# Mutations at a minibinder interface with a DUF393 domain-containing protein

An exposed phenylalanine, flanked by an arginine and a lysine, marked the binding site on the target, a DUF393 domain-containing protein from Nosocomiicoccus. Both helices of a 69-residue minibinder met at its ring. All structures and binding effects described here were computed, not measured.

Target sequence: MKKVLVYDGECQLCNRFVNFAVKMNKNNDLYVTDFNSQWIKDLTFQVNSNHVSYISKHKVYEKSDAVLHYLVDANDYFKPLLVTKLIPRKLRNSLYDYVAKNRHKYNKKCTVKSVKFYQMYLK

Starting binder: LFELFKNYLTFAIKKTLKDNYDEIIKQKREETGDEEVIKALEKRLKKNLEEDVKENVKDFIFFFFIFLQ

Predicted structure:
Amino acid sequence: MKKVLVYDGECQLCNRFVNFAVKMNKNNDLYVTDFNSQWIKDLTFQVNSNHVSYISKHKVYEKSDAVLHYLVDANDYFKPLLVTKLIPRKLRNSLYDYVAKNRHKYNKKCTVKSVKFYQMYLK
Amino acid sequence: LFELFKNYLTFAIKKTLKDNYDEIIKQKREETGDEEVIKALEKRLKKNLEEDVKENVKDFIFFFFIFLQ
Repeated sequence: MKKVLVYDGECQLCNRFVNFAVKMNKNNDLYVTDFNSQWIKDLTFQVNSNHVSYISKHKVYEKSDAVLHYLVDANDYFKPLLVTKLIPRKLRNSLYDYVAKNRHKYNKKCTVKSVKFYQMYLK
Repeated sequence: LFELFKNYLTFAIKKTLKDNYDEIIKQKREETGDEEVIKALEKRLKKNLEEDVKENVKDFIFFFFIFLQ
């Protein structure tokens, strides 16, 4: 069964993540699609368009869970990241504030899609 | 604590990118068999590996903090 990450294709940050995830992926069962694809339109259930979602078998992971489980499923080297689910919300909020302070550094890259991305993309 | 996490992440990303490069070279070798083309591709990929690792580590750390809100 295909495992699919659903993301906003017009979001630069989301595209950068997808490019990273495609590079790290070693699992042939993993695919990506965006909210405008025909694959999403043919889906028998609704997927929230306000954040990334990861559809794995009969589960739909949302937001950080989607990112974490997709990466863990993509590459066994990332499986230790599952321990980060034990991190308290207070610590995660502190790290989020630190990143938000530095966010100006991530705007600008032209996103060039790889051949591997097109092989993993569901139209 | 964060230094140890960053070191493991760098290792995981570097190993993954190196494996990806090795697979690209293997597939190209099966397609063409031309040693000069293969050696040129291999040299180019190895030259770019360290910069590619640094960029992907920065991207992951950035995504990790944004998506784990």

Binder helix 1 ran from that ring, F20, across target M24, K26 and Y77. Helix 2 paired acidic residues with target R16 and K23, then laid a hydrophobic stretch against target L13, F17, L95 and V99. Each step mutated the best design so far, and only improvements were carried forward.

## The hydrophobic stretch of helix 2

Step 1 introduced K15T+F65L+I66V+Q69N. Binder K15 had rested on target Y77, F65 on L95 and V99, and I66 on L13 and V99, while Q69 grazed R92 and Y96. Judged against the starting design, the predicted hold was about as firm. T15 and L65 kept the same partners and V66 made lighter contact, suggesting some tolerance for smaller side chains.

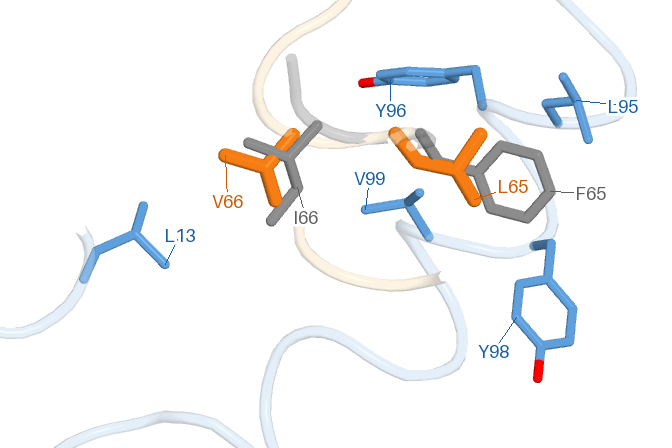
F65L+I66V near target L13, L95 and V99, with old side chains gray, new ones orange and target residues blue. Dashes in these pictures mark polar contacts in a single prediction; the text goes by what most predictions agree on, which may be fewer bonds.

Step 2 made L1Q+F60M. Binder L1 had no stable partner, whereas F60 lay against target F20, L71 and L81. This binder was a stronger predicted hit, and both mutations were kept. M60 retained F20 and L71, and Q1 brushed target L91. Flexible methionine may have fitted better than a rigid ring, although its effect was not isolated.

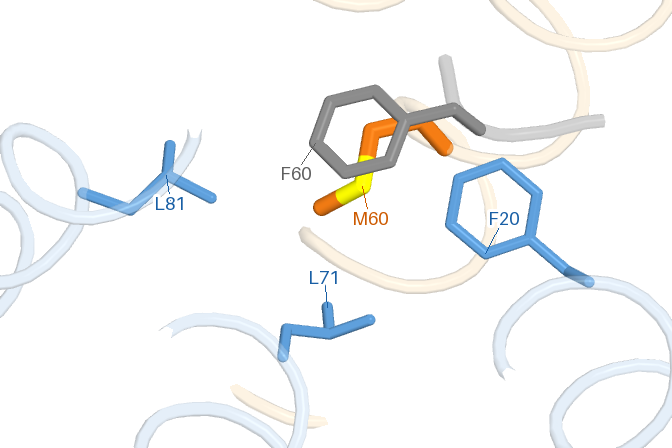
F60M beside target F20, L71 and L81.

## The basic rim and the Y77 patch

Step 3 combined F2R+D52G+D59E+L68K. Binder F2 had contacted target L95, D52 had grazed K23, D59 had bridged to R16 and touched Y106, and L68 had met S64. Predicted binding moved downward. E59 preserved the salt bridge, but R2 and G52 lacked partners and K68 made only glancing contacts. Replacing hydrophobic residues with charges probably cost packing.

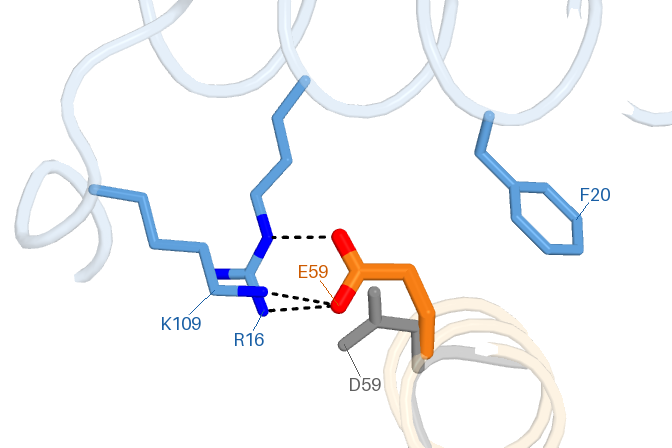
D59E near target R16 and F20, with the old binder overlaid on the new pose.

Step 4 tested N20Y+D59W. Binder N20 had hydrogen-bonded to the backbone of target K23, and D59 had paired with R16. Bearing these mutations, the binder was predicted to bind less strongly. It could not be placed reliably, so the loss of those polar bonds was only a tentative explanation.

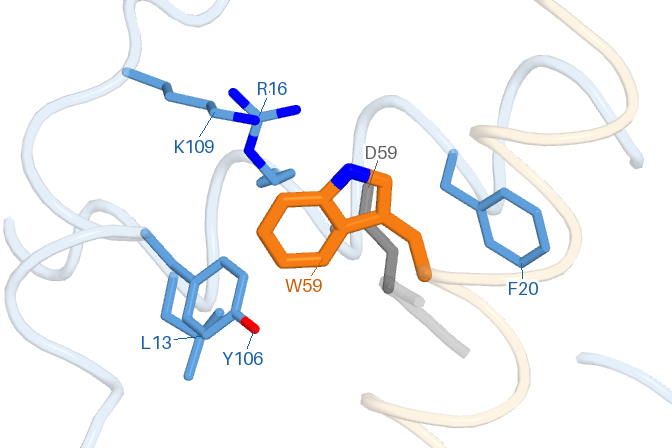
D59W with target R16, F20 and Y106.

Step 5 made Q1L+A12Y+N56S+I61V. Binder A12 had nestled against target Y77 and F78, while Q1 skimmed L91, N56 skimmed F20, K23 and M24, and I61 grazed V99. Against the best design so far, the modelled hold was looser. Although S56 hydrogen-bonded to target K23, Y12 lost F78 and binder M60 lost L71. Tyrosine may have been too bulky at position 12.

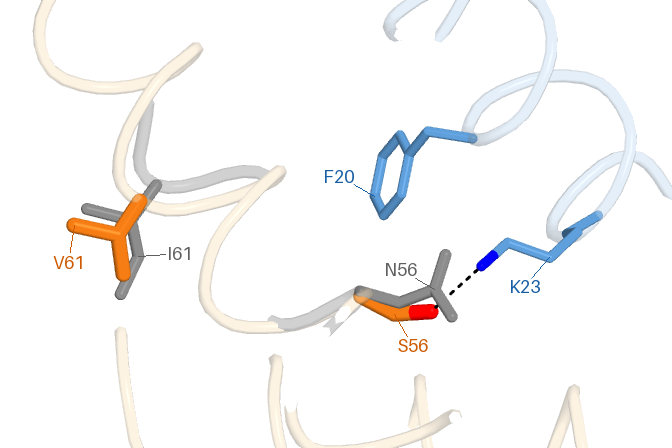
N56S+I61V with target F20 and K23, the old binder overlaid on the new pose.

Step 6 paired K15H+D59E. Binder K15 had leaned on target Y77, and D59 had engaged R16 and Y106. The result was a stronger predicted hit and became the best design so far. H15 stayed on Y77, while E59 kept the R16 salt bridge and reached F20. Its extra methylene plausibly allowed both packing and charge pairing, a benefit the other mutations in step 3 may have masked, though H15 could also have contributed.

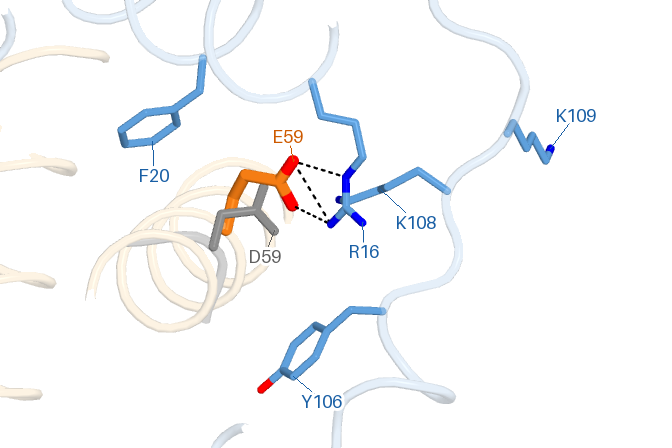
D59E among target R16, F20 and Y106.

## The binder's tail and its neighbors

Step 7 introduced F2L+H15E+E55D+L68D. Binder F2 and E55 had no persistent partners in this model, H15 touched target Y77, and binder L68 lay against target V67 and L68. The predicted direction of binding was downward. L2 reached target L95 and E15 kept Y77, but D68 traded its hydrophobic partners for a hydrogen bond to S64, probably a poor exchange.

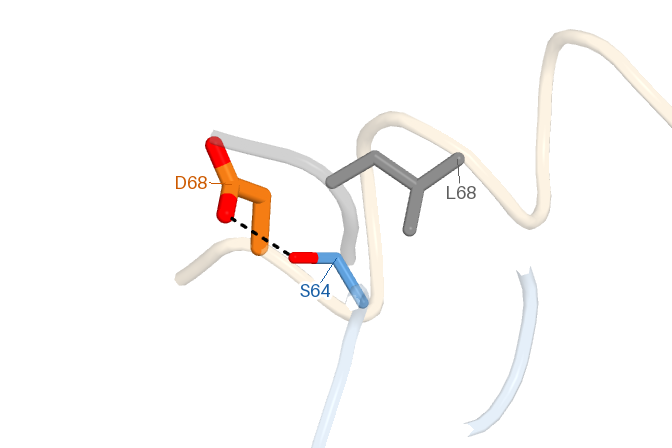
L68D beside target S64, with the old binder overlaid on the new pose.

Step 8 made H15I+M60V+F65E+L68V. Binder M60 had contacted target F20, L71, F78 and L81, and F65 had covered L95 and V99, with H15 and L68 placed as before. With these mutations, the binder was expected to bind less strongly. I15 and V68 kept their partners, but V60 reached only F20 and E65 merely brushed L95. Short reach at position 60 and charge beside a nonpolar surface were both plausible costs.

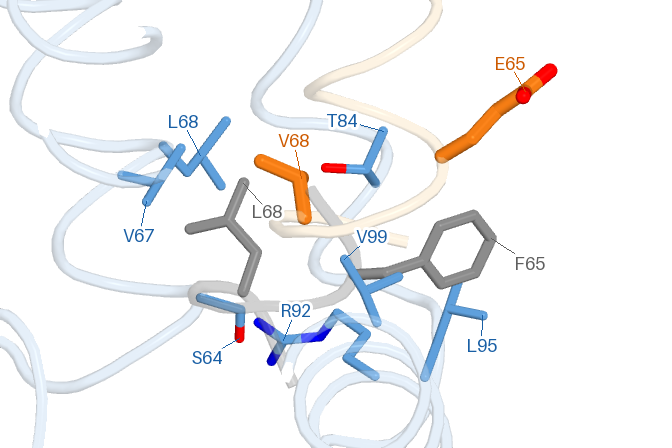
L68V+F65E near target V67, L68, T84 and L95.

Step 9 tested E36K+Q69N. Binder E36 had made no lasting contact, and Q69 had rested on target Y96. Relative to the best design so far, the computed hold was neither clearly firmer nor looser. K36 remained free and N69 grazed target I87 and L95, suggesting that the terminal Y96 contact mattered little.

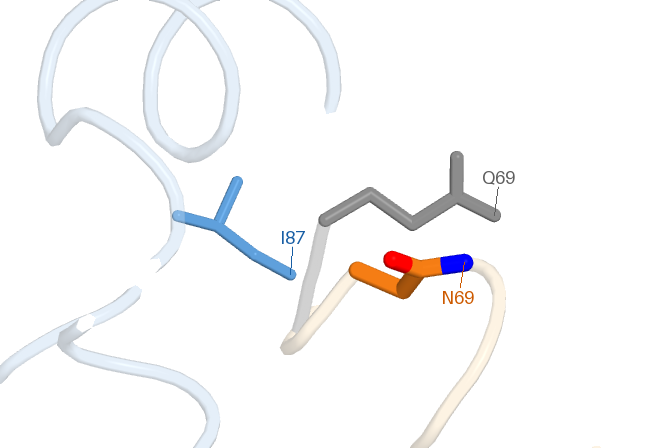
Q69N near target I87, with the old binder overlaid on the new pose.

## Helix 2 and the surrounding charges

Step 10 combined K58F+I61L+F63I+F64Y. Binder K58 and I61 had lacked stable partners, F63 had touched target R16, F17 and F20, and F64 had met T84. This binder was a stronger predicted hit, and all four mutations were retained. F58 lay against target V99, N102, R103 and Y106, L61 reached L95 and Y98, and Y64 spread over L81, T84, I87 and L95. I63 kept F17 and F20. The broader coverage probably outweighed contacts lost by binder I13 and M60.

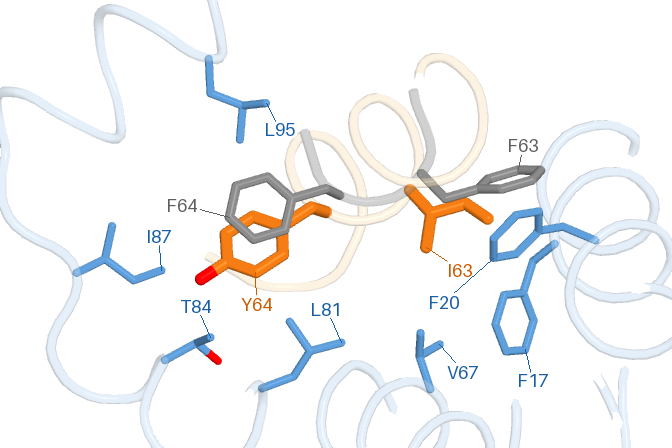
F63I+F64Y with target F17, F20, T84 and I87.

Step 11 made Q1L+E51K+N56D+I63F. Binder Q1 had skimmed target L91, E51 had grazed K105 and Y106, and N56 had brushed F20, K23 and M24, while I63 sat on F17 and F20. Predicted binding moved sharply downward. Yet D56 formed a salt bridge with target K23 and F63 added R16. Binder L68 lost target V67, but the contacts did not explain so large a drop.

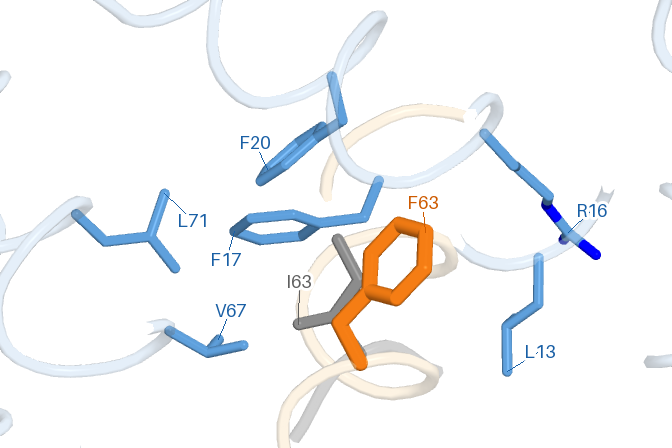
I63F among target R16, F17 and F20.

Step 12 introduced K26R+K39E at binder positions with no regular target contact. Carrying both, the binder had essentially unchanged predicted strength. Neither new side chain engaged the target, which likely accounted for the tolerance.

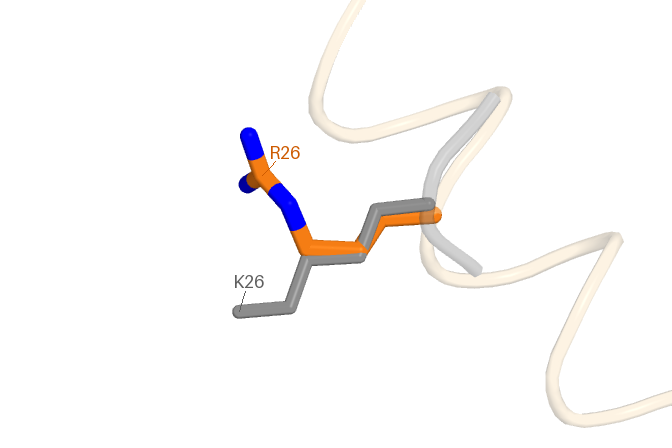
Binder mutation K26R, with no target residue close enough to be drawn.

Step 13 tested K47E+F58E+E59D+M60F. Binder K47 had been free, F58 had covered the patch from target V99 to Y106, E59 had engaged R16 and F20, and M60 had touched F20 and L71. Judged against the best design so far, the predicted hold was far looser. E47 and E58 had no partners, D59 kept only R16, and F60 added L81. Losing the ring at position 58 probably hurt, as may the two reversions.

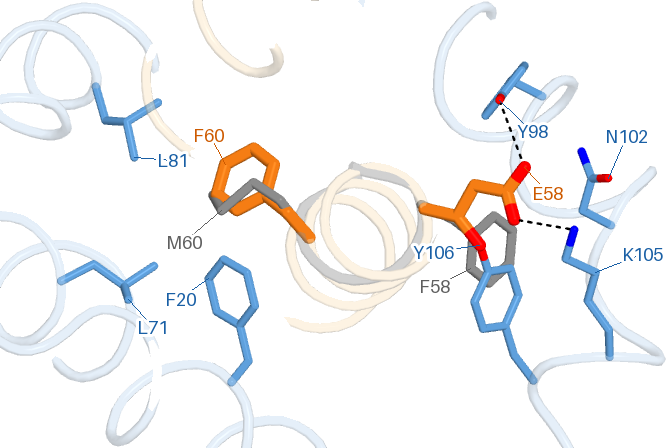
M60F+F58E with target F20, L71, N102 and Y106.

## The K26 loop and the helix bearing Y96

Step 14 made F11V+N20W+E51D+F65Y. Binder F11 had touched target Y77, N20 had bonded to the K23 backbone, E51 had grazed K105 and Y106, and F65 had met L95 and Y96. This variant was a weaker predicted hit. Y65 kept both partners, but V11 and D51 had none and W20 only brushed target K116. As in step 4, removing the N20 hydrogen bond may have contributed.

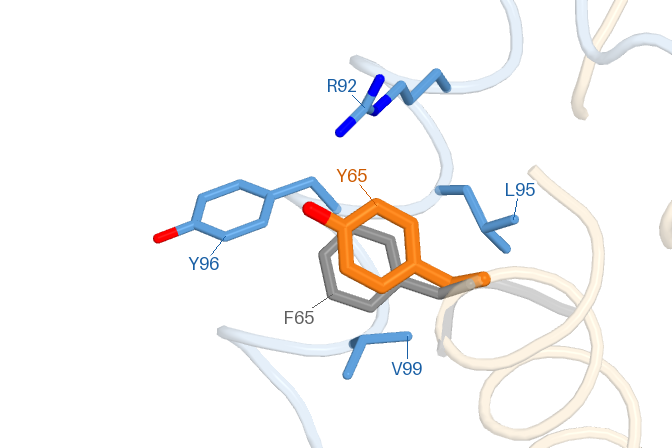
F65Y beside target L95 and Y96.

Step 15 combined D19E+L49F+F65A+Q69N. Binder D19 had paired with target K26, L49 had been free, F65 had rested on L95 and Y96, and Q69 had skimmed I87 and R92. Predicted binding moved upward, and the set was carried forward. E19 kept the salt bridge, F49 stayed free and N69 settled against target R92. A65 touched target Y96 and V99, and its backbone hydrogen-bonded to Y96. The small side chain may have let the helix sit closer.

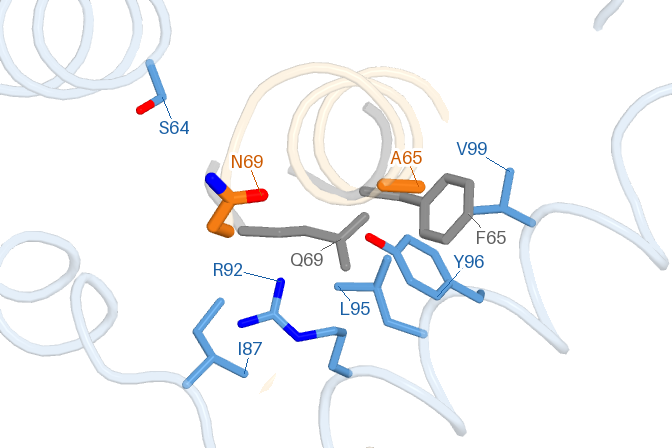
F65A+Q69N near target R92, Y96 and V99.

Step 16 introduced F2I+L17M+F62Y+A65K. Binder F2 had by now covered target L91, S94, L95 and Y98, L17 had grazed K23 and M24, F62 had met L13 and R16, and A65 had engaged Y96 and V99. Bearing these mutations, the binder was predicted to bind far less strongly. M17 only brushed M24, and Y62 added a hydrogen bond to the target Y106 backbone. I2 lost every partner and K65 only skimmed L95, so the grip on that target helix probably suffered.

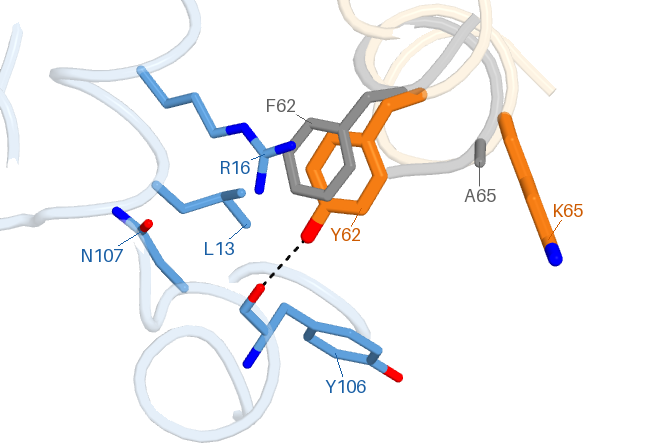
F62Y+A65K with target L13, R16 and Y106, the old binder overlaid on the new pose.

## Contacts around L13 and T84

Step 17 made E55R+N56L+L61I+F62V. Binder E55 had touched target Y106, N56 had met K23 and M24, L61 had lain on L95 and Y98, and F62 on L13 and R16. The modelled hold was looser than that of the best design so far. L56 contacted target F20 and K23 and I61 kept its partners, but R55 approached K23 and V62 shifted to V99. Repulsion between like charges and lost aromatic packing were likely causes.

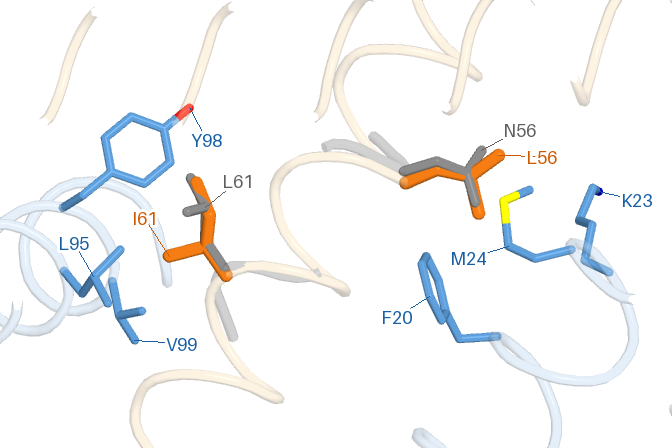
N56L+L61I with target F20, K23, L95 and Y98.

Step 18 tested Y64F+I66V. Binder Y64 had hydrogen-bonded to target T84 and touched I87 and L95, while I66 grazed L13. This binder was a comparable predicted hit and was not kept. F64 moved to target L81 and V66 rested on L13, so new packing may have offset the lost hydrogen bond.

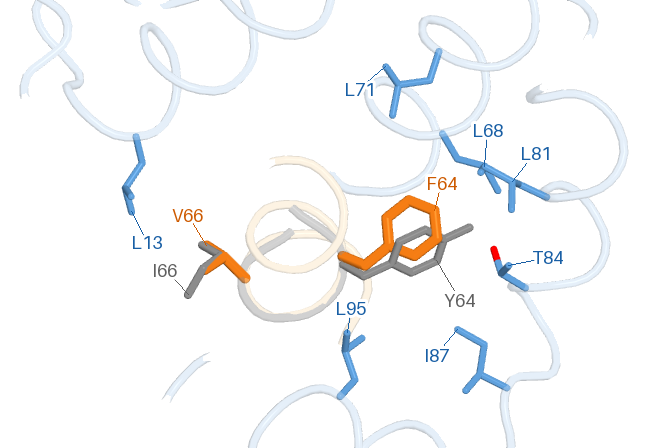
Y64F+I66V near target L13, L81 and T84.

## What the target wants from a binder

The best design overall came from step 15 and was predicted to bind far better than the start. It carried L1Q+K15H+D19E+L49F+K58F+D59E+F60M+I61L+F63I+F64Y+F65A+Q69N.

Final binder: QFELFKNYLTFAIKHTLKENYDEIIKQKREETGDEEVIKALEKRLKKNFEEDVKENVFEMLFIYAIFLN

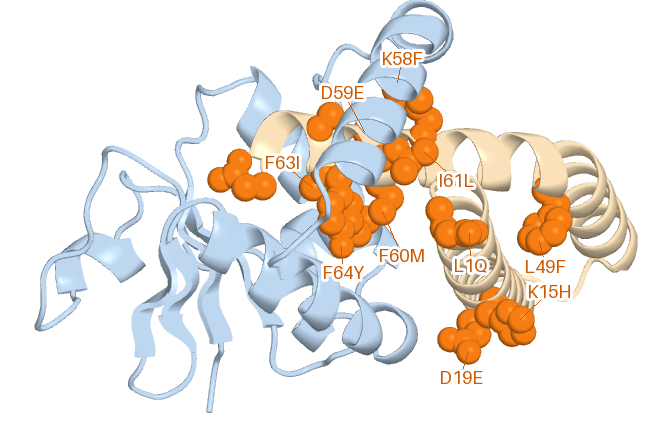
The final complex, with the target pale blue, the binder pale orange and side chains that differ from the start as orange spheres.

The predictions favored a hydrophobic core of mixed sizes, although grouped mutations left individual contributions uncertain. Binder M60 and I63 suited target F20, and aromatic F58 suited the patch around V99 and Y106. Binder F2 and L61 covered target L95 and Y98, F62 and F67 covered L13, and a nonpolar residue at position 68 met V67. Alanine fitted binder positions 12 and 65, while position 64 appeared to accept tyrosine or phenylalanine.

At the rim, the predictions favored glutamates at binder positions 59 and 19, facing target R16 and K26, and asparagine at position 20 to bond with the K23 backbone. They disfavored sets that put charges at binder positions 2, 58, 65 or 68, large rings at 12 or 20, valine at 60 or 62, or a positive side chain beside target K23.